Student: The target is a PepSY domain-containing protein from Dysgonomonas.

Target sequence: MNKLHISFISMLMTLLLFSCKELTTEGLRQHIKEEITTEVAQINGVKVIDFQMVHEQGNYYNGTLTTKENGEVFVYDVIVTYDGSNYKWEIITE

Starting antibody Fv, heavy chain (HC) and light chain (LC), each numbered sequentially: VH: EVQLVESGGGLIQPGGSLRLSCAASGFTFSDYYMSWVRQAPGKGLEWVSVILKTGFAYYADSVKGRFTISRDNSKNTLYLQMSSLRAEDTAVYYCARLHNTTLEYWGQGTMVTVSS VL: DIQMTQSPFTLSASVGDRVTITCRASQSIDGLLNWYQQKPGKAPKLLIYAADKLQSGVPSRFSGSESGTDFTLTISSLQPEDFATYYCQQGLRYPFTFGQGTKVEIK

Predicted structure:
Amino acid sequence: MNKLHISFISMLMTLLLFSCKELTTEGLRQHIKEEITTEVAQINGVKVIDFQMVHEQGNYYNGTLTTKENGEVFVYDVIVTYDGSNYKWEIITE
Amino acid sequence: EVQLVESGGGLIQPGGSLRLSCAASGFTFSDYYMSWVRQAPGKGLEWVSVILKTGFAYYADSVKGRFTISRDNSKNTLYLQMSSLRAEDTAVYYCARLHNTTLEYWGQGTMVTVSS
Amino acid sequence: DIQMTQSPFTLSASVGDRVTITCRASQSIDGLLNWYQQKPGKAPKLLIYAADKLQSGVPSRFSGSESGTDFTLTISSLQPEDFATYYCQQGLRYPFTFGQGTKVEIK
């Protein structure tokens, strides 16, 4: 069963303005969830339901994104990197 | 069709280690998240862990730091390495295939007894 | 963590009865609620996913519904093979959590 619209991999680099205080894992999660939600808002019938994230090692984090797409629930892996200044995320759709 | 067969359970003393295996067949193993769920004798179900397609994992707080979930996609096998075992870890351990948010198919379980 | 509270703990009914089991989540779970059946000595089996969707191969006498954080499993006409324990489980986020279970006894 193909997913209807999360067919692109989005790599978004955002320079964080919290220069005096690096983001915690939870702070990073919230920022990424907001960005994914904003991206998904452009697609009819798609909503972000939840985003969880765990720190793996070094600059690497791994996330799970839960969406509702035309009434059906999907879960995706999300690869995240964060070096204390810049982060990016990629939704794995296959 | 879909089959999940757990093995590796047994009797172990507190503080000991044990590795459980779950052999999967009838589906493309690498396409699914996999999960362990346990059930203490006469009690309800308790989720233990999940492993993602990428190999990353989430754990229940009760086992975090003591249990490690892993997978070998070339062998269609899921593992649970248990260490620092406690009496409260005594349970039947089920392997389950996770599709999105749903534990679709379950093995028959393997019993772990932690007793002195 | 999201707590799931099931009721009743035990239920006795006759063949042909309409049986209702309820489950309450401690917070909104966006309908991501699954129901499982477990017979003595057997592994759990999925019945309902996403609150109201019937798993393939499950008899149509089983149905699910939701209202806010309250979820209901209904067996429209109880059969002898429905003697089992039933569990709800939230699937919104890890750690997944289960209700305490409802044992259905056929009288």

Tutor: The structures and effects we discuss are a model's predictions, plausible but unverified by experiment.

Student: HC Lys53 grazes target Asp77, and LC Tyr94 packs on target Gln52 and hydrogen-bonds to it through the backbone. Should HC K53L + LC Y94N bind worse than the starting design, our baseline?

Tutor: Yes, it is predicted to bind worse. Both new residues gain hydrogen bonds to those partners, but the packing on target Gln52 goes. Losing the ring may matter, though neither mutation is isolated.

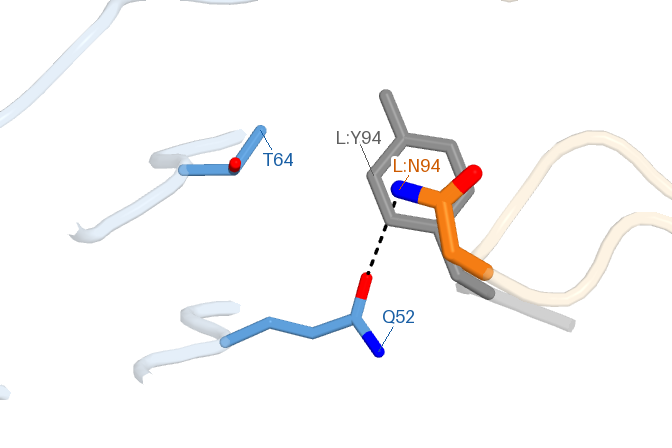
LC Y94N near target Gln52 and Thr64, with the old side chain gray, the new one orange and target residues blue. The close-ups each come from a single predicted structure, whose polar contacts are dashed; the discussion ignores those that don't recur across predictions.

Student: LC Leu92 rests on target Asp50, and LC Tyr94 on target Gln52. Is LC L92H + Y94H tolerated without loss of affinity?

Tutor: No, predicted affinity falls. LC His92 keeps its contact, while LC His94 keeps only the backbone bond, again hinting that tyrosine's packing helps.

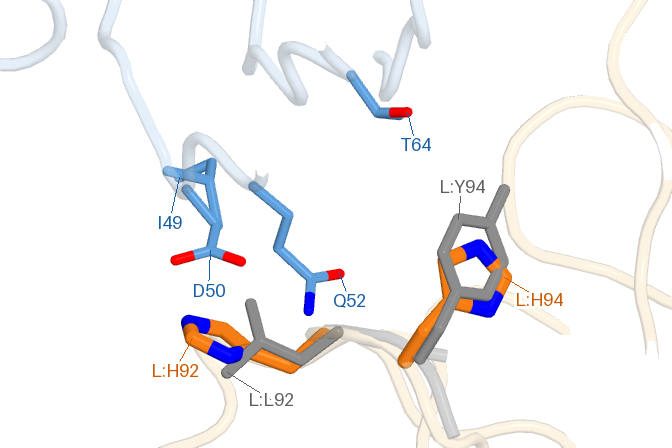
LC L92H + Y94H beside target Asp50 and Gln52.

Student: HC Tyr58 lies against target Gln52, Val54 and Thr64. Is HC Y58F a better binder?

Tutor: Yes, in the prediction, so it becomes the baseline. The ring still covers target Val54 and Thr64. Perhaps the hydroxyl was costly to bury without a steady partner.

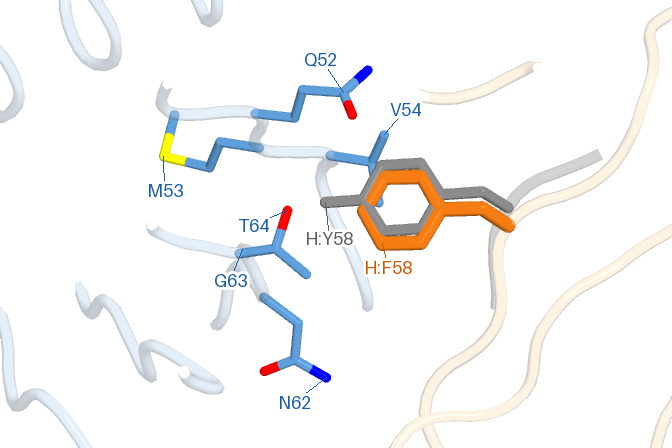
HC Y58F among target Gln52, Val54 and Thr64.

Student: HC Phe29 has no lasting target contact. Would dropping HC F29I mean missing a better binder?

Tutor: No, it should bind about the same. Isoleucine doesn't engage the target either, and the baseline stays.

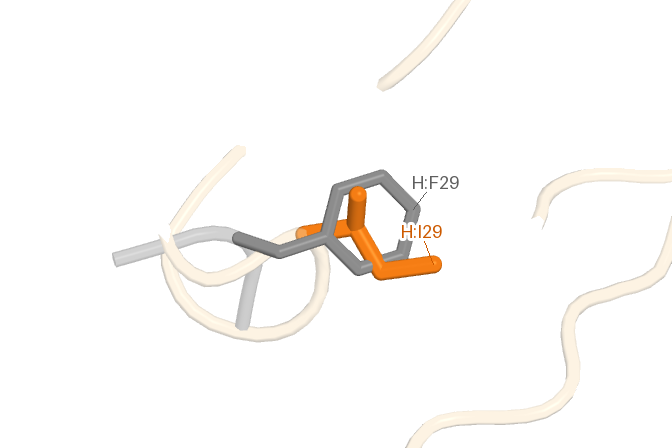
HC F29I, with no target residue close enough to draw.

Student: HC Phe56 packs on target Val54, Glu56 and Asn62. LC Asp30 touches target Ile49 and bonds through its backbone to target Lys68. How does HC F56T + LC D30E change affinity?

Tutor: The model says it rises, and both mutations join the baseline. HC Thr56 hydrogen-bonds to target Glu56 and Asn62, a polar patch that may suit a smaller residue. The longer LC Glu30 adds a salt bridge to target Lys47. Either could be responsible.

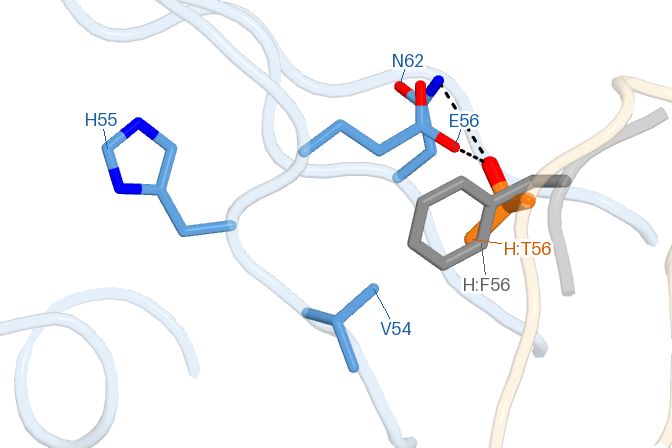
HC F56T near target Val54, Glu56 and Asn62.

Student: HC Thr56 has those hydrogen bonds, and HC Phe58 now contacts target Gln52, Met53 and Val54. Does HC T56F + F58Y hold on more tightly?

Tutor: Seemingly not; its predicted grip loosens greatly. The bonds from HC position 56 vanish, and HC Tyr58 touches target Val54 and Thr64. LC Glu30 evidently cannot compensate for the two reversions.

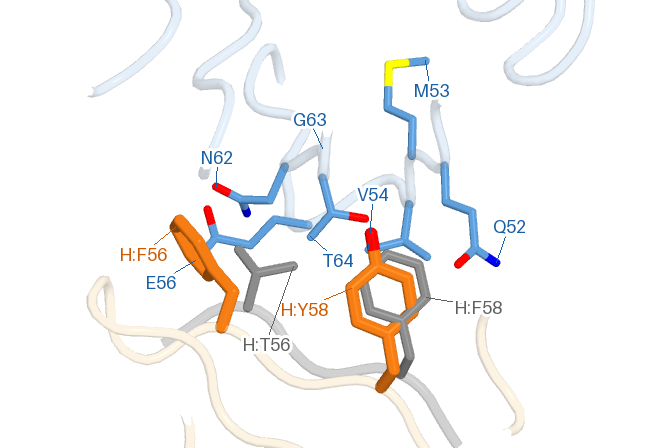
HC T56F + F58Y facing target Val54, Glu56, Asn62 and Thr64.

Student: HC Thr54 hydrogen-bonds to target Asp77 and packs against it and target Ile79. Should changing it alongside that pair, in HC T54N + T56F + F58Y, weaken binding?

Tutor: Yes, the expected loss is large. HC Asn54 abandons both partners for target Asn62. The other two mutations already fare badly, so its own effect is unclear.

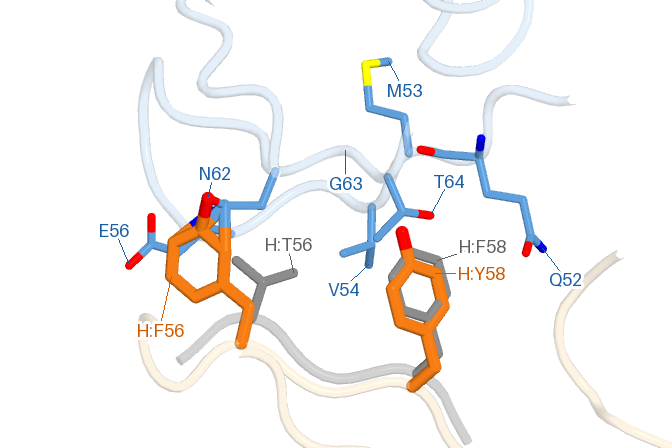
HC T56F + F58Y in this variant, near target Val54, Glu56, Asn62 and Thr64.

Student: HC Asn100 bonds to the backbone of target Val73 and Val75, while HC Phe58 and LC Tyr94 meet at target Gln52. Is HC F58L + HC N100I + LC Y94D tolerated?

Tutor: No, computed affinity drops sharply, and the model cannot place the antibody reliably. Two rings are gone and isoleucine's side chain cannot hydrogen-bond, but blame can't be assigned.

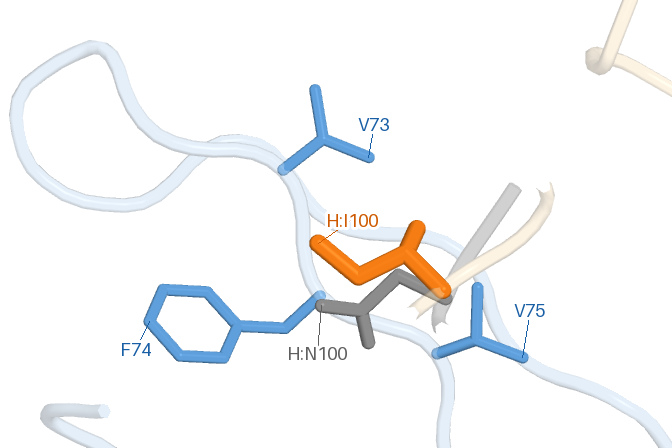
HC N100I beside target Val73, Phe74 and Val75.

Student: HC Lys53 touches target Asp77, HC Thr56 bonds to target Glu56 and Asn62, and HC Asn100 holds the target's backbone. Is HC K53Y + T56V + N100R the better binder?

Tutor: No, it is modelled as poorer. HC Tyr53 adds a backbone bond to target Asp77 and HC Arg100 a salt bridge to target Glu72. But the bonds to target Glu56, Asn62 and Val75 disappear, which may outweigh those gains.

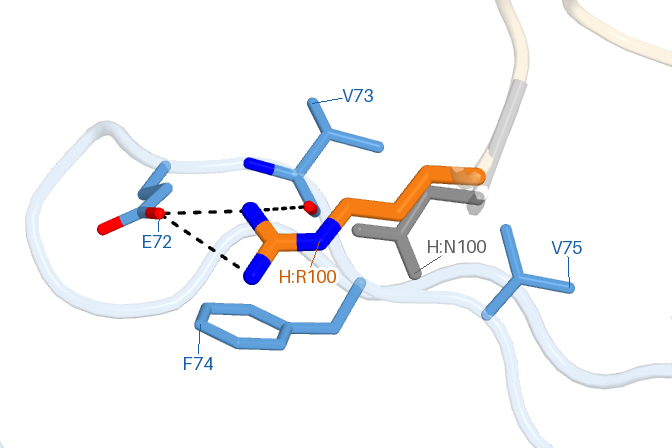
HC N100R near target Glu72, Val73, Phe74 and Val75.

Student: HC Tyr33 packs on target Thr64, Val75 and Asp77, hydrogen-bonding to the last. LC Leu92 only brushes the target, and LC Tyr94 holds target Gln52. Would skipping HC Y33L + LC L92E + LC Y94M cost us a better binder?

Tutor: No, predicted binding declines steeply, with no trustworthy pose. Losing both tyrosines could explain it, as could placing an acid near target Asp50.

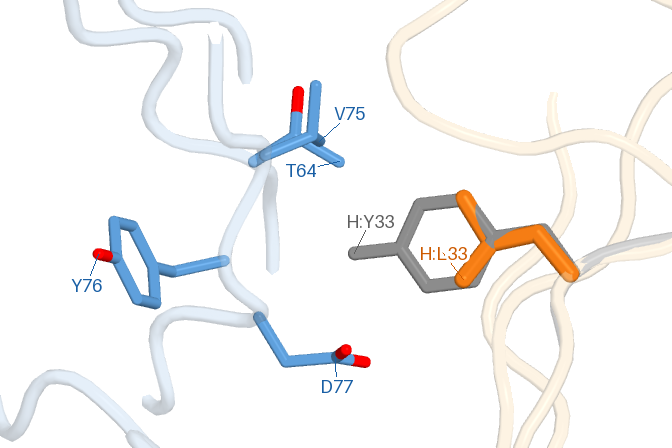
HC Y33L laid onto the earlier design's pose, by target Thr64, Val75 and Asp77.

Student: HC Thr54 sits on target Asp77 and Ile79, HC Thr56 bonds to target Glu56 and Asn62, and HC Thr101 skims target Thr66, Val73 and Val75. What does HC T54V + T56G + T101L do to affinity?

Tutor: It is predicted to raise it, giving a new baseline. HC Val54 keeps the backbone bond to target Asp77 and reaches target Ile92, while HC Leu101 packs on target Thr66 and Val75. HC Gly56 makes hardly any contact, so threonine's bonds there are dispensable in this combination. Added hydrophobic packing is a plausible cause, though the three share the credit.

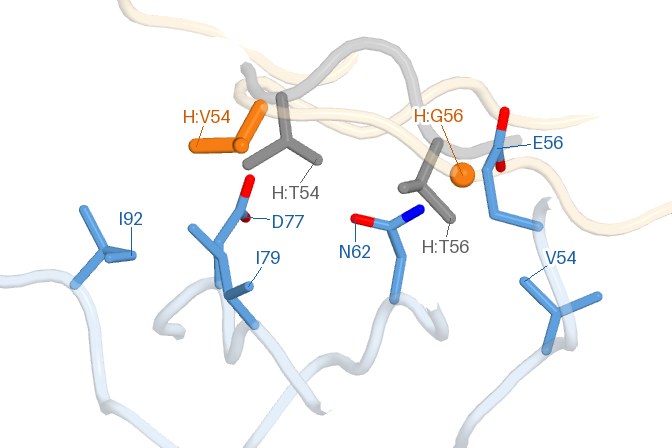
HC T54V + T56G near target Glu56, Asn62, Asp77, Ile79 and Ile92.

Student: HC Tyr33 now hydrogen-bonds to both target Thr64 and Asp77, and packs on them and target Val75. Does HC Y33F grip more tightly?

Tutor: No, its modelled grip loosens. The ring stays on target Val75 and Asp77, but both hydrogen bonds go. Unlike at HC position 58, this hydroxyl seems to earn its place.

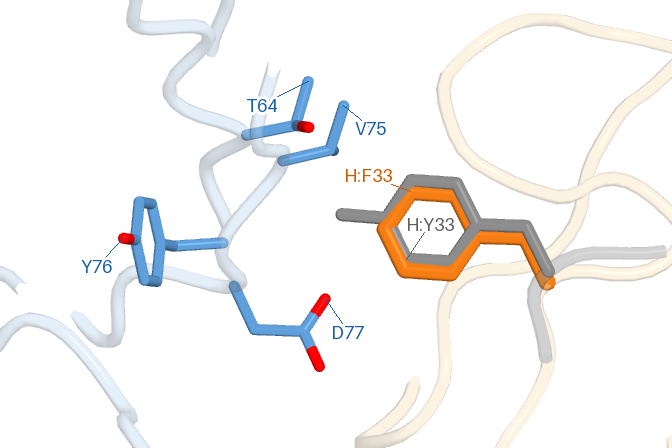
HC Y33F against target Thr64, Val75 and Asp77.

Student: LC Glu30 contacts target Lys47, Ile49 and Lys68. Should LC E30D bind worse?

Tutor: No, the prediction is about level, and we keep glutamate. Only the salt bridge to target Lys47 is lost. It apparently adds little, suggesting that HC F56T drove the earlier paired gain.

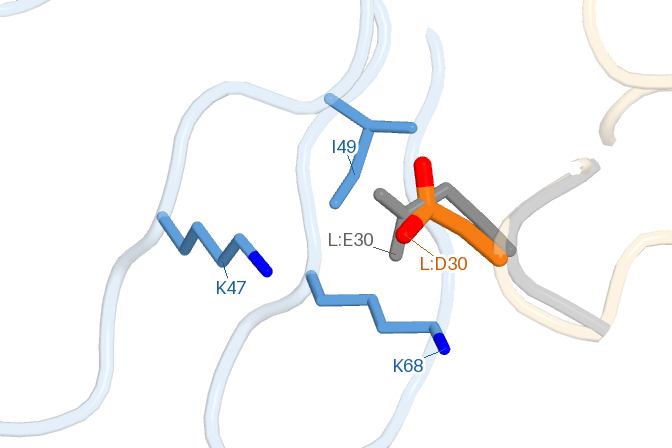
LC E30D near target Lys47, Ile49 and Lys68.

Student: Back to HC Tyr33, on target Thr64, Val75 and Asp77. Is HC Y33E tolerated?

Tutor: No, much of the predicted affinity is lost. Glutamate gives up the ring's packing and puts negative charge beside target Asp77, probably repelling it. HC Lys53 and Val54 also lose their backbone bonds to that residue.

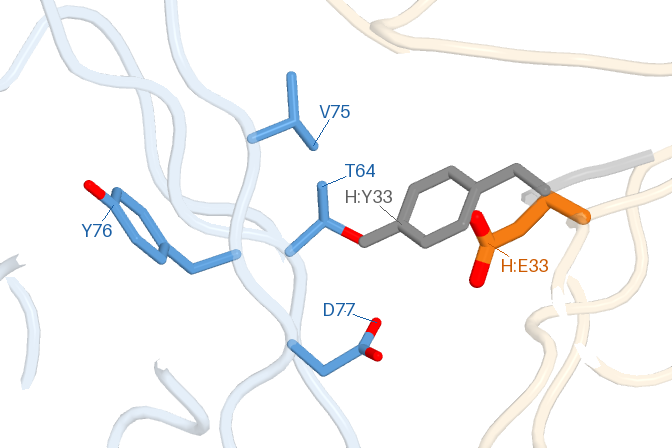
HC Y33E beside target Thr64, Val75 and Asp77.

Student: Besides HC Tyr33 at that site, HC Ala57 grazes target Val54 and HC Asn100 bonds to target Val73's backbone. Is HC Y33W + A57W + N100F an improvement?

Tutor: No, it is computed to bind far worse, and its placement is uncertain. Added bulk or lost hydrogen bonds might be responsible, but no contacts are reliable enough to tell.

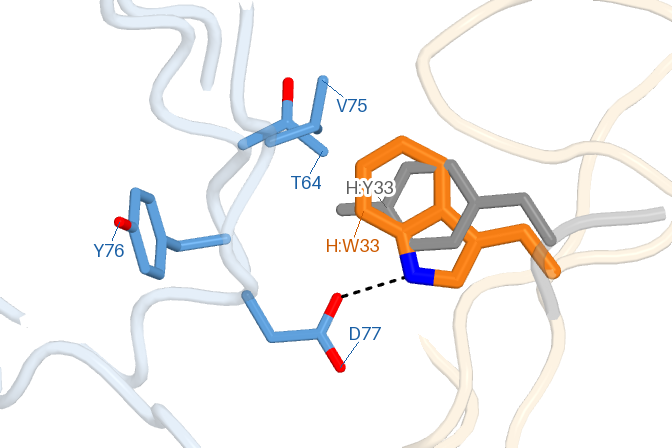
HC Y33W near target Thr64, Val75 and Asp77.

Student: HC Gly56 scarcely reaches target Val54, Glu56 and Asn62. If I drop HC G56H, do I miss a better binder?

Tutor: No, expected binding is much weaker. Histidine hydrogen-bonds to target Glu56 and Asn62, yet HC Leu52 loses its packing on target Thr64, and HC Val54 on target Asp77 and Ile79. A ring here probably displaces the loop, which also fits the phenylalanine variants.

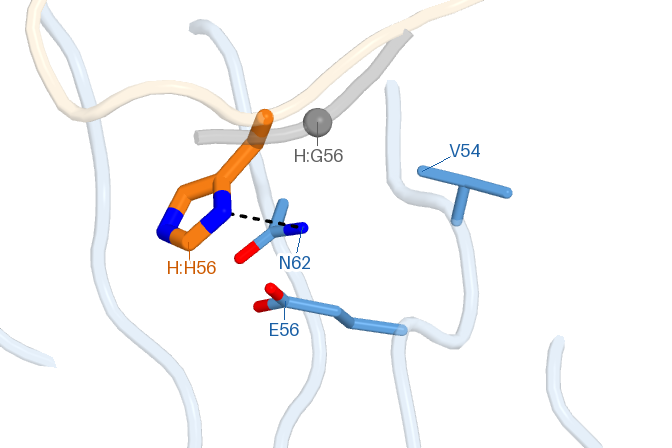
HC G56H facing target Val54, Glu56 and Asn62.

Student: LC Lys53 has no persistent target contact. How does LC K53S affect affinity?

Tutor: Predicted affinity stays about the same. Serine makes no steady contact either, so the baseline stands.

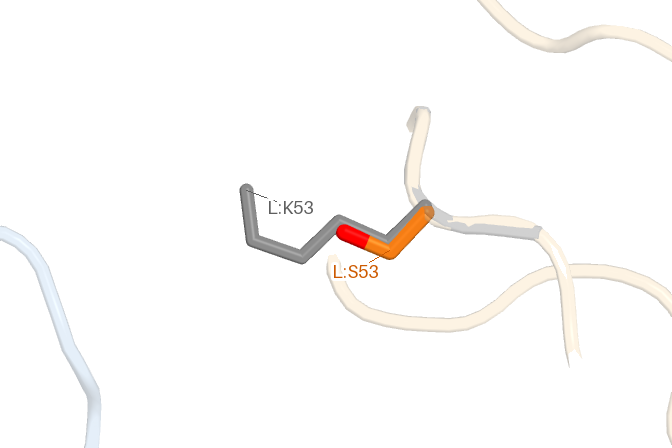
LC K53S, with no target residue near enough to show.

Student: Which design is best overall, and what does this target want?

Tutor: The best carries HC T54V + F56G + Y58F + T101L with LC D30E. It is predicted to bind far better than the start, with a confidently modelled interface.

Its sequence is: VH: EVQLVESGGGLIQPGGSLRLSCAASGFTFSDYYMSWVRQAPGKGLEWVSVILKVGGAFYADSVKGRFTISRDNSKNTLYLQMSSLRAEDTAVYYCARLHNLTLEYWGQGTMVTVSS VL: DIQMTQSPFTLSASVGDRVTITCRASQSIEGLLNWYQQKPGKAPKLLIYAADKLQSGVPSRFSGSESGTDFTLTISSLQPEDFATYYCQQGLRYPFTFGQGTKVEIK

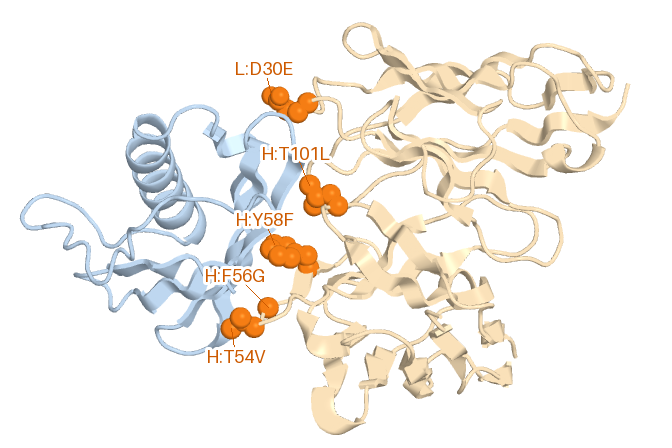
The final complex, with the target pale blue, the binder pale orange and side chains that differ from the start as orange spheres.

Tutor: The predictions favor tyrosine at HC position 33, bonding to target Thr64 and Asp77, with backbone bonds from HC positions 53 and 54 also holding that aspartate. They favor phenylalanine at HC position 58 over target Val54, and a small residue at HC position 56. Hydrophobic HC Val54 and Leu101 appear to suit the target's Ile79 and Val75 patches, though they only appear together with HC Gly56.

HC Asn100 on the target's backbone and LC Tyr94 on target Gln52 look worth keeping, although neither is changed alone. LC Arg93 pairs with target Asp50 but is untested, and either acid serves at LC position 30. Avoid negative charge beside target Asp77, rings at HC position 56, and new polar contacts that come at the cost of existing packing.